Biochemist: The target is a HAD family phosphatase from Eubacteriales.

Target sequence: MSTIRAVLFDMDGLLVDSERIGIRASVRAGRALGYPVDEALAMQMLGLTREGSAAKYRAAIPGMDVEAFHAAFVREMEDEIEREGVPCMPGARELLVWLEARGVPCVLATSTARALADRRVERAGIARFFPLRVTGDDVVRSKPDPEIFLKAAALAETAPGACLVLEDSVNGIRAGRASGAVVGMVPDLTPYSGACAPYCDEVFQSLFEAREWLAQHIG

Starting minibinder: PDLDAMSDDELVEFFVERLEEHGLDDDSEDAVAYLRSLLGSGDPEDRKFLQLLDASEEAVIDIFRNKDPEELEARVRRFLVSWILFYAARRA

Computed backbone of the complex, before any changes:
Amino acid sequence: MSTIRAVLFDMDGLLVDSERIGIRASVRAGRALGYPVDEALAMQMLGLTREGSAAKYRAAIPGMDVEAFHAAFVREMEDEIEREGVPCMPGARELLVWLEARGVPCVLATSTARALADRRVERAGIARFFPLRVTGDDVVRSKPDPEIFLKAAALAETAPGACLVLEDSVNGIRAGRASGAVVGMVPDLTPYSGACAPYCDEVFQSLFEAREWLAQHIG
Amino acid sequence: PDLDAMSDDELVEFFVERLEEHGLDDDSEDAVAYLRSLLGSGDPEDRKFLQLLDASEEAVIDIFRNKDPEELEARVRRFLVSWILFYAARRA
Repeated sequence: MSTIRAVLFDMDGLLVDSERIGIRASVRAGRALGYPVDEALAMQMLGLTREGSAAKYRAAIPGMDVEAFHAAFVREMEDEIEREGVPCMPGARELLVWLEARGVPCVLATSTARALADRRVERAGIARFFPLRVTGDDVVRSKPDPEIFLKAAALAETAPGACLVLEDSVNGIRAGRASGAVVGMVPDLTPYSGACAPYCDEVFQSLFEAREWLAQHIG
Repeated sequence: PDLDAMSDDELVEFFVERLEEHGLDDDSEDAVAYLRSLLGSGDPEDRKFLQLLDASEEAVIDIFRNKDPEELEARVRRFLVSWILFYAARRA
């Protein structure tokens, strides 16, 4: 097996628990505007683009003003993040400290726009680990296209095949596979399933397990 | 050029020309030799690698053209050589 020389990190649902914040924010935004958005409906939007989410909301709630809903959702998310910060996913900070101590480049590779991504890593207390970032603003094709991970590998000045991609989403692991990187899935709200198997080299229960694996594969 | 329309051998020659444009050191000589060893192979994994190498080169260019334009060609060359040799080692 090839030696890993850099780690390319998704952000939402992998490093930071922004997805649970998003579910709560969706419910509150629905309440504020009088729409029946519950957790089950909000959960269906995980991993979707804004347009994909809008289409699902329109189908589920005819007449919904999806633009007003999105604005309310963003406000609710920002308000919760301001009040409480953004929790790290289990093992995230520990892995980043461990990689830093070993001089292994870490690159943020997130579909989230730069201003929001920068704020989330700042509010999670992990911004210092990511001088190298590729955000939604830096790509023209979204996951599952490999562009984001190819650009992340370029920033790390590392062949994609010598990179480990860490992801929690189906579109993310597909993008990682297409980039030629080693793909580690860390399932959370999106469970691992047989549909994920063609796209994963490893499946970790948490970033603690990813660190144990990296200890045997870093060179 | 439209690299998606190229044959496998045309792709190999394209990257050989890219590396030869910058003069050859020991590592780039090894990378060129490896690329030439792919001529006539017909292995779909080699084609997939060459297509991904092209997409990766585009990514390096996009990232560094405005950040470090004076070193862009050197970065692209180092990247191509590095990944070709990495791929060669994996295939051995």

Structural biologist: All structures and binding outcomes discussed here are computed predictions, not measurements.

Biochemist: The first candidate changes the binder's alanine 55 to methionine, alanine 59 to tryptophan and tryptophan 83 to alanine. How does it fare?

Structural biologist: It ranks far lower than the start, which remains the template, and has no reliable placement. Originally, Ala55 and Ala59 on helix 3 lie by the target's Leu150, while Trp83 on helix 4 covers its Ala159 and Pro160. Crowding or lost packing could be responsible.

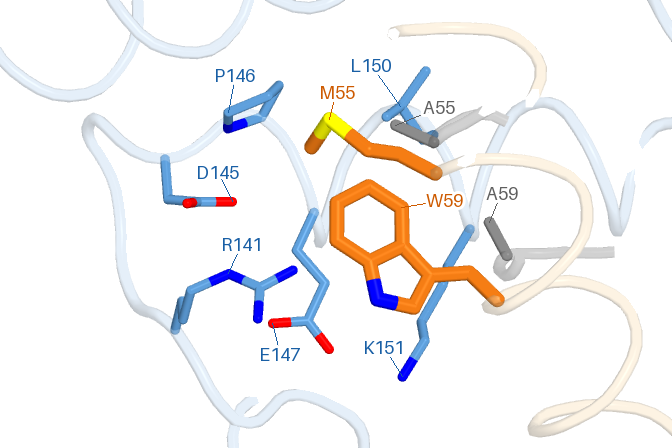
Alanine 59 to tryptophan and alanine 55 to methionine near target Leu150 and Lys151, with old side chains gray, new ones orange and target residues blue. These views use one predicted model apiece and draw its polar contacts as dashes; only those that persist from model to model count as bonds in the text.

Biochemist: What about phenylalanine 86 to isoleucine?

Structural biologist: That comes out ahead in the prediction and becomes the template. The ring, on helix 4, meets the target's Ser2, Gly161 and Ala162; isoleucine keeps only Gly161. Contacts appear elsewhere, including a hydrogen bond from binder Arg90 to the target's Gly180 backbone, so the smaller side chain may let the helix settle better.

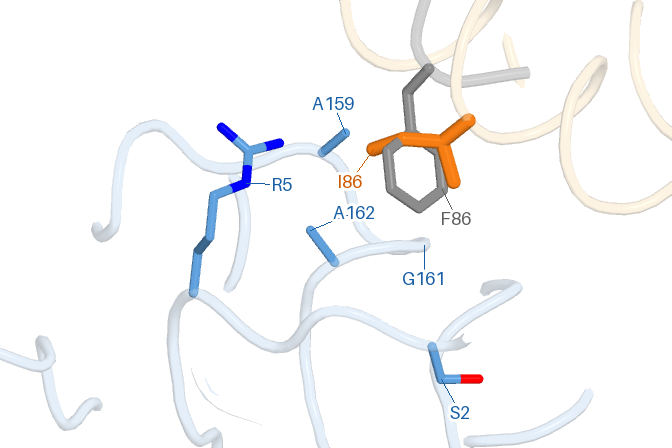
Phenylalanine 86 to isoleucine beside target Ser2, Gly161 and Ala162.

Biochemist: And leucine 52 to glutamine, isoleucine 63 to methionine and arginine 90 to leucine?

Structural biologist: Together they are predicted to be very damaging, leaving no dependable complex. In the template, Leu52 rests against target Leu150 and Ser179, and Ile63 against Lys151, Ala154 and Leu155. Arg90 makes backbone hydrogen bonds that a leucine side chain cannot. Any of the three could matter.

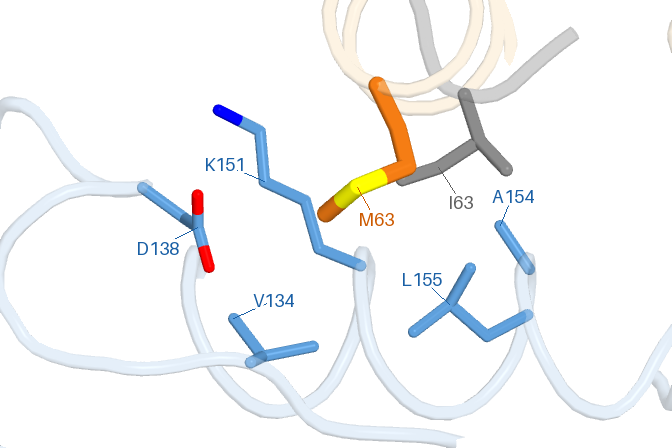
Isoleucine 63 to methionine near target Lys151, Ala154 and Leu155.

Biochemist: How does isoleucine 63 to phenylalanine do alone?

Structural biologist: It ranks far lower, with an uncertain binding mode. Isoleucine fits against the target helix bearing Ala154 and Leu155, where a rigid ring is probably too bulky.

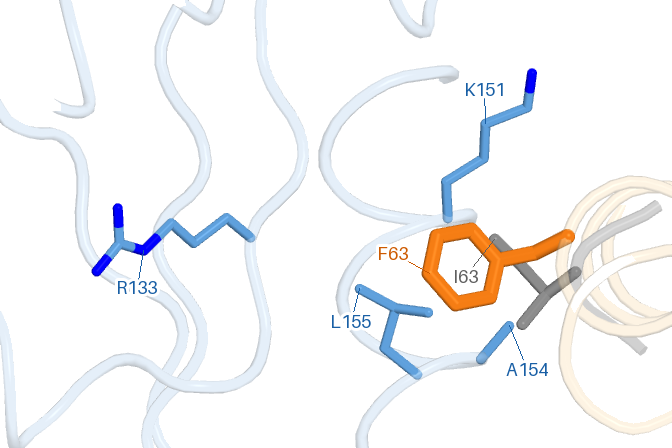
Isoleucine 63 to phenylalanine beside target Lys151, Ala154 and Leu155.

Biochemist: Take arginine 78 to threonine, serine 82 to tyrosine and tryptophan 83 to methionine.

Structural biologist: These helix 4 changes are expected to hurt badly, and no convincing arrangement emerges. Beforehand, Arg78 grazes the target's Glu157, Ser82 hydrogen-bonds to its Arg5, and Trp83 spans its Ala159 to Gly161 and Gly180. Losing that broad ring is one possible cause.

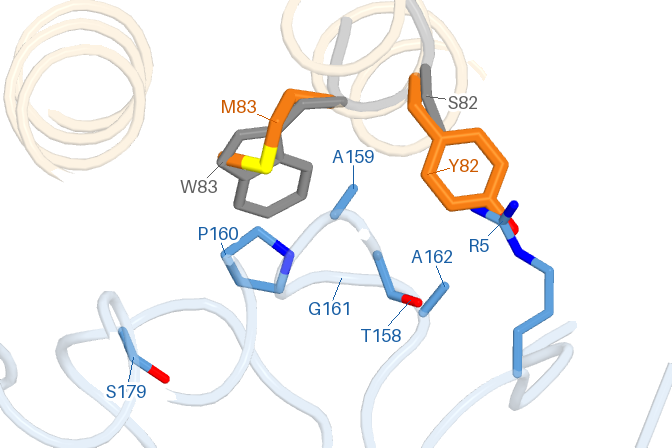
Tryptophan 83 to methionine and serine 82 to tyrosine, overlaid on the template's pose near target Arg5 and Pro160.

Biochemist: What of alanine 55 to leucine, valine 60 to alanine and phenylalanine 79 to tyrosine?

Structural biologist: This candidate ranks higher and is the new template. Phe79, on helix 4, lies along target Thr158 to Pro160. Tyrosine shifts toward Ala153, Ala154 and Glu157, and its hydroxyl allows hydrogen bonds to the backbone of Ala154 and Thr158. Binder Lys67 gains a salt bridge with Glu157. Ala60 touches target Ala154 less than valine does, perhaps making room, and position 55 still only brushes Leu150. Tyrosine is a plausible contributor, but its effect isn't isolated.

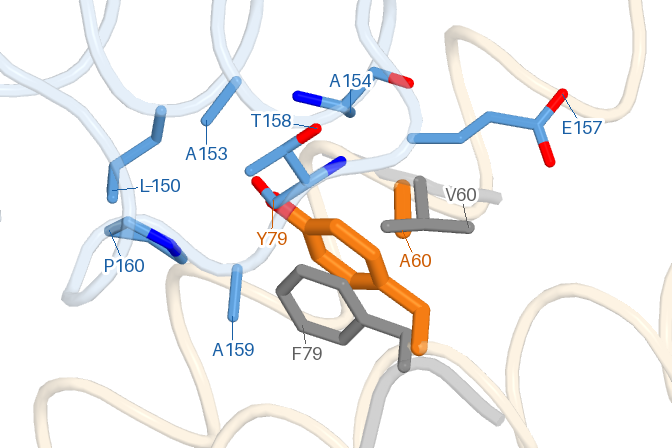
Phenylalanine 79 to tyrosine and valine 60 to alanine near target Ala154, Glu157 and Thr158.

Biochemist: And serine 82 to isoleucine?

Structural biologist: It is far inferior by the score, and the binder cannot be placed with confidence. Serine now only skims the target's Ala159, so a branched side chain may not fit beside that loop.

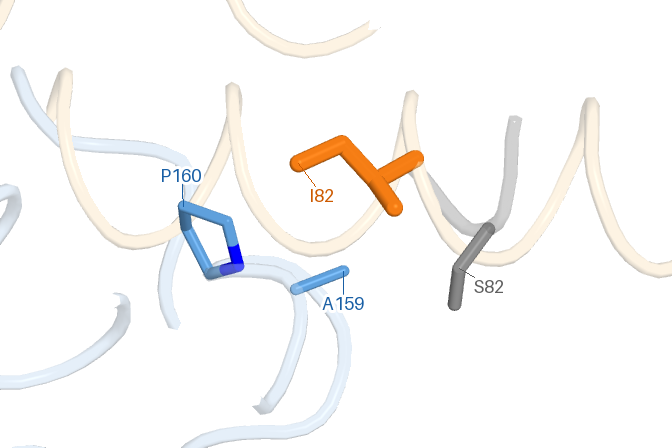
Serine 82 to isoleucine, overlaid on the template's pose by target Ala159 and Pro160.

Biochemist: What happens with aspartate 8 to phenylalanine, lysine 48 to phenylalanine and tyrosine 79 to phenylalanine?

Structural biologist: The candidate comes out far behind, without a trustworthy predicted complex. Phenylalanine cannot make Tyr79's hydrogen bonds to the target backbone. Binder Asp8 and Lys48 have no consistent target contact, though that doesn't make their replacement harmless.

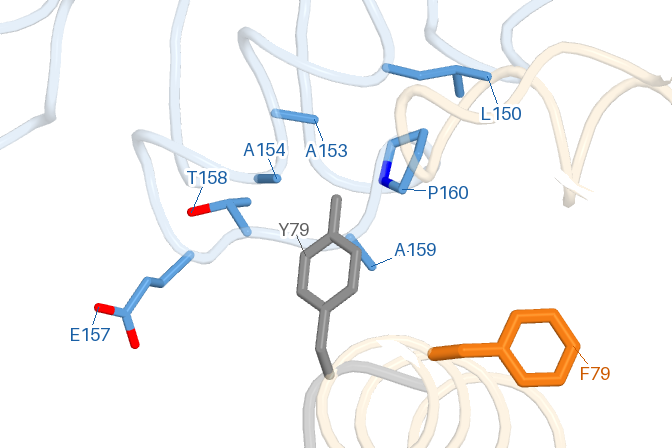
Tyrosine 79 to phenylalanine, overlaid on the template's pose near target Ala154 and Thr158.

Biochemist: How about leucine 55 to tyrosine?

Structural biologist: It is predicted to be tolerated, ranking about level, so the template keeps leucine. Where leucine just reaches target Leu150, tyrosine lies against Asp145, Pro146, Glu147 and Leu150 and hydrogen-bonds to Asp145. The extra contacts bring no evident gain.

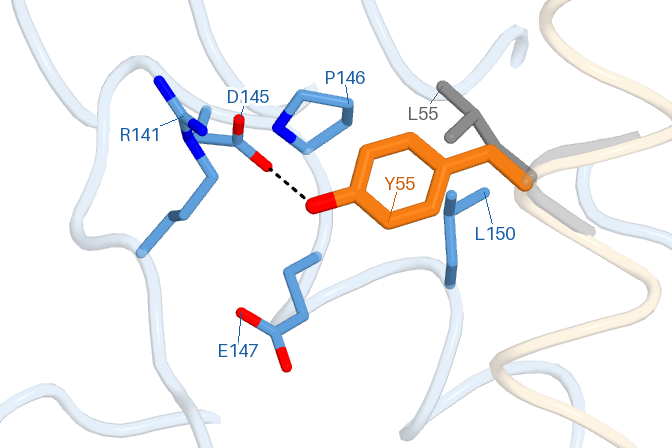
Leucine 55 to tyrosine beside target Asp145, Pro146, Glu147 and Leu150.

Biochemist: And leucine 55 to phenylalanine, serine 82 to lysine and arginine 90 to valine?

Structural biologist: That set is expected to hurt greatly, leaving the docking unresolved. Valine cannot reproduce Arg90's hydrogen bonds to target Ser2 and the backbone of Gly161 and Gly180. Lysine also enlarges position 82, so the cause is ambiguous.

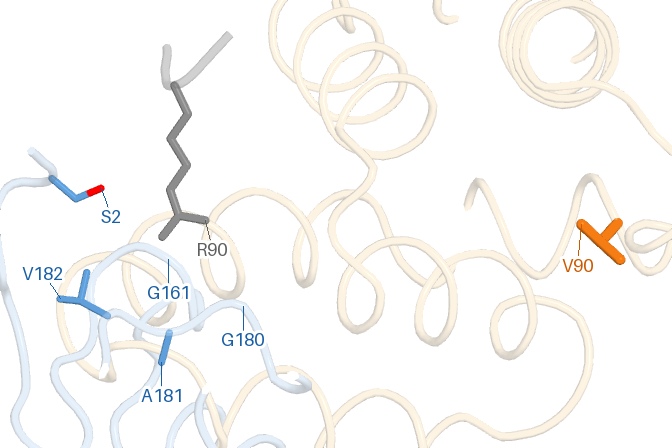
Arginine 90 to valine, overlaid on the template's pose near target Ser2, Gly161 and Gly180.

Biochemist: What does serine 56 to alanine do?

Structural biologist: It ranks lower. This helix 3 serine lightly touches target Leu150 and Pro160. Alanine retains only Leu150, and binder Trp83 loses its contact with Gly180, suggesting that serine helps position the nearby interface.

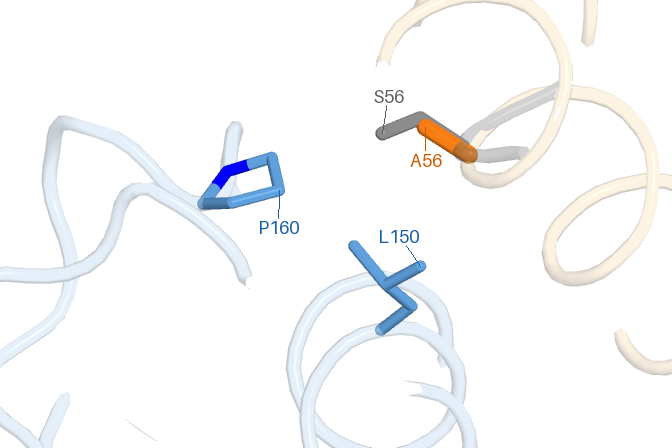
Serine 56 to alanine near target Leu150 and Pro160.

Biochemist: And lysine 48 to phenylalanine by itself?

Structural biologist: It is predicted to be severely damaging, with no credible placement. Lys48, on helix 3, has no regular partner on the target, so contacts don't explain this. The change could also account for the earlier result when it accompanies those at 8 and 79.

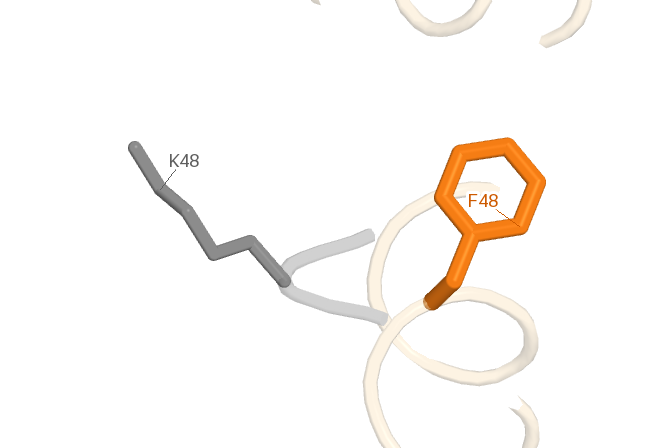
Lysine 48 to phenylalanine, overlaid on the template's pose, with no target residue close enough to draw.

Biochemist: Consider arginine 75 to glutamine, tyrosine 79 to lysine and serine 82 to alanine.

Structural biologist: They come out far behind in the prediction, and the new contacts are uncertain. The candidate gives up Arg75's salt bridge with target Glu157, Tyr79's ring and hydroxyl, and Ser82's hydroxyl. Their separate costs are unknown.

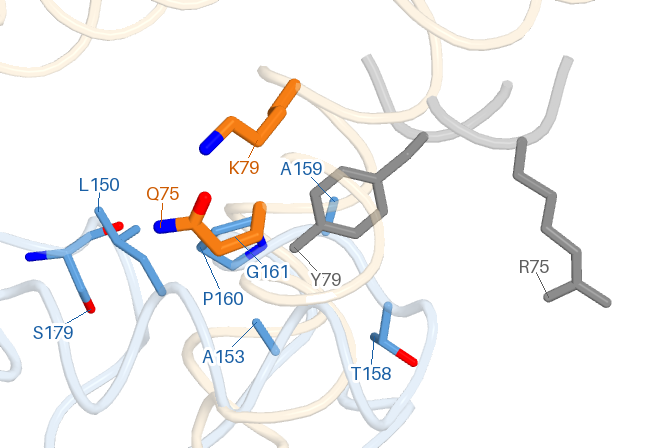
Tyrosine 79 to lysine and arginine 75 to glutamine, overlaid on the template's pose near target Ala153 and Thr158.

Biochemist: What about aspartate 8 to phenylalanine, tyrosine 79 to phenylalanine and isoleucine 86 to phenylalanine?

Structural biologist: By the score, this is much inferior, with no well-defined complex. It removes Tyr79's hydrogen bonds, restores the less favored ring beside target Gly161, and replaces a charge on helix 1 with a hydrophobic group. Each might contribute.

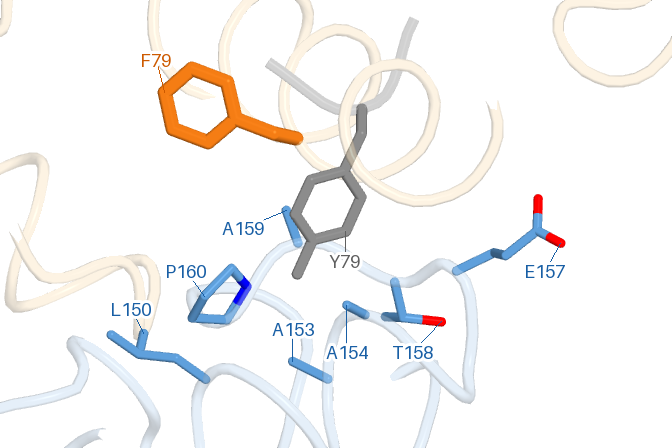
Tyrosine 79 to phenylalanine, overlaid on the template's pose beside target Ala154, Glu157 and Thr158.

Biochemist: And aspartate 62 to arginine?

Structural biologist: It ranks far lower and lacks a reliable binding mode. Asp62, on helix 3, forms a salt bridge with the target's Lys151, so reversing the charge probably turns attraction into repulsion.

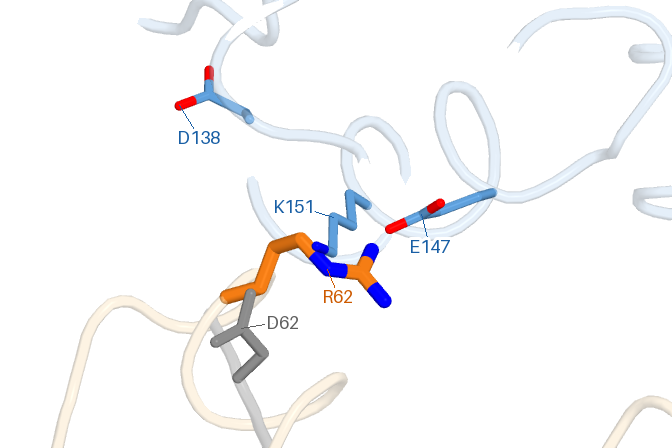
Aspartate 62 to arginine, overlaid on the template's pose near target Glu147 and Lys151.

Biochemist: Which design is best overall?

Structural biologist: The one combining phenylalanine 86 to isoleucine, alanine 55 to leucine, valine 60 to alanine and phenylalanine 79 to tyrosine. It ranks higher than the start, and its interface is confidently predicted.

Final sequence: PDLDAMSDDELVEFFVERLEEHGLDDDSEDAVAYLRSLLGSGDPEDRKFLQLLDLSEEAAIDIFRNKDPEELEARVRRYLVSWILIYAARRA

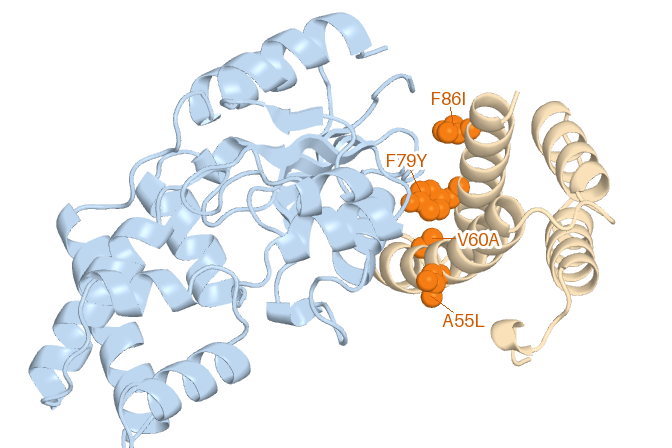
The final complex, with the target pale blue, the binder pale orange and side chains that differ from the start as orange spheres.

Biochemist: So what does this target want from a binder?

Structural biologist: The predictions favor nonpolar packing around the target's Leu150 to Leu155, supplied by binder Leu52, Ala59, Ile63 and Phe64. Complementary charges flank it: Asp62 for target Lys151, and Lys67 and Arg75 for target Glu157. Along the target's loops, they favor isoleucine over phenylalanine at 86, and designs with broad Trp83 and with Tyr79 and Arg90 bonding to backbone, although those three are never changed alone.

Position 55 accepts leucine or tyrosine. The predictions argue against phenylalanine at 48 or 63, isoleucine at 82, alanine at 56 and a positive charge at 62.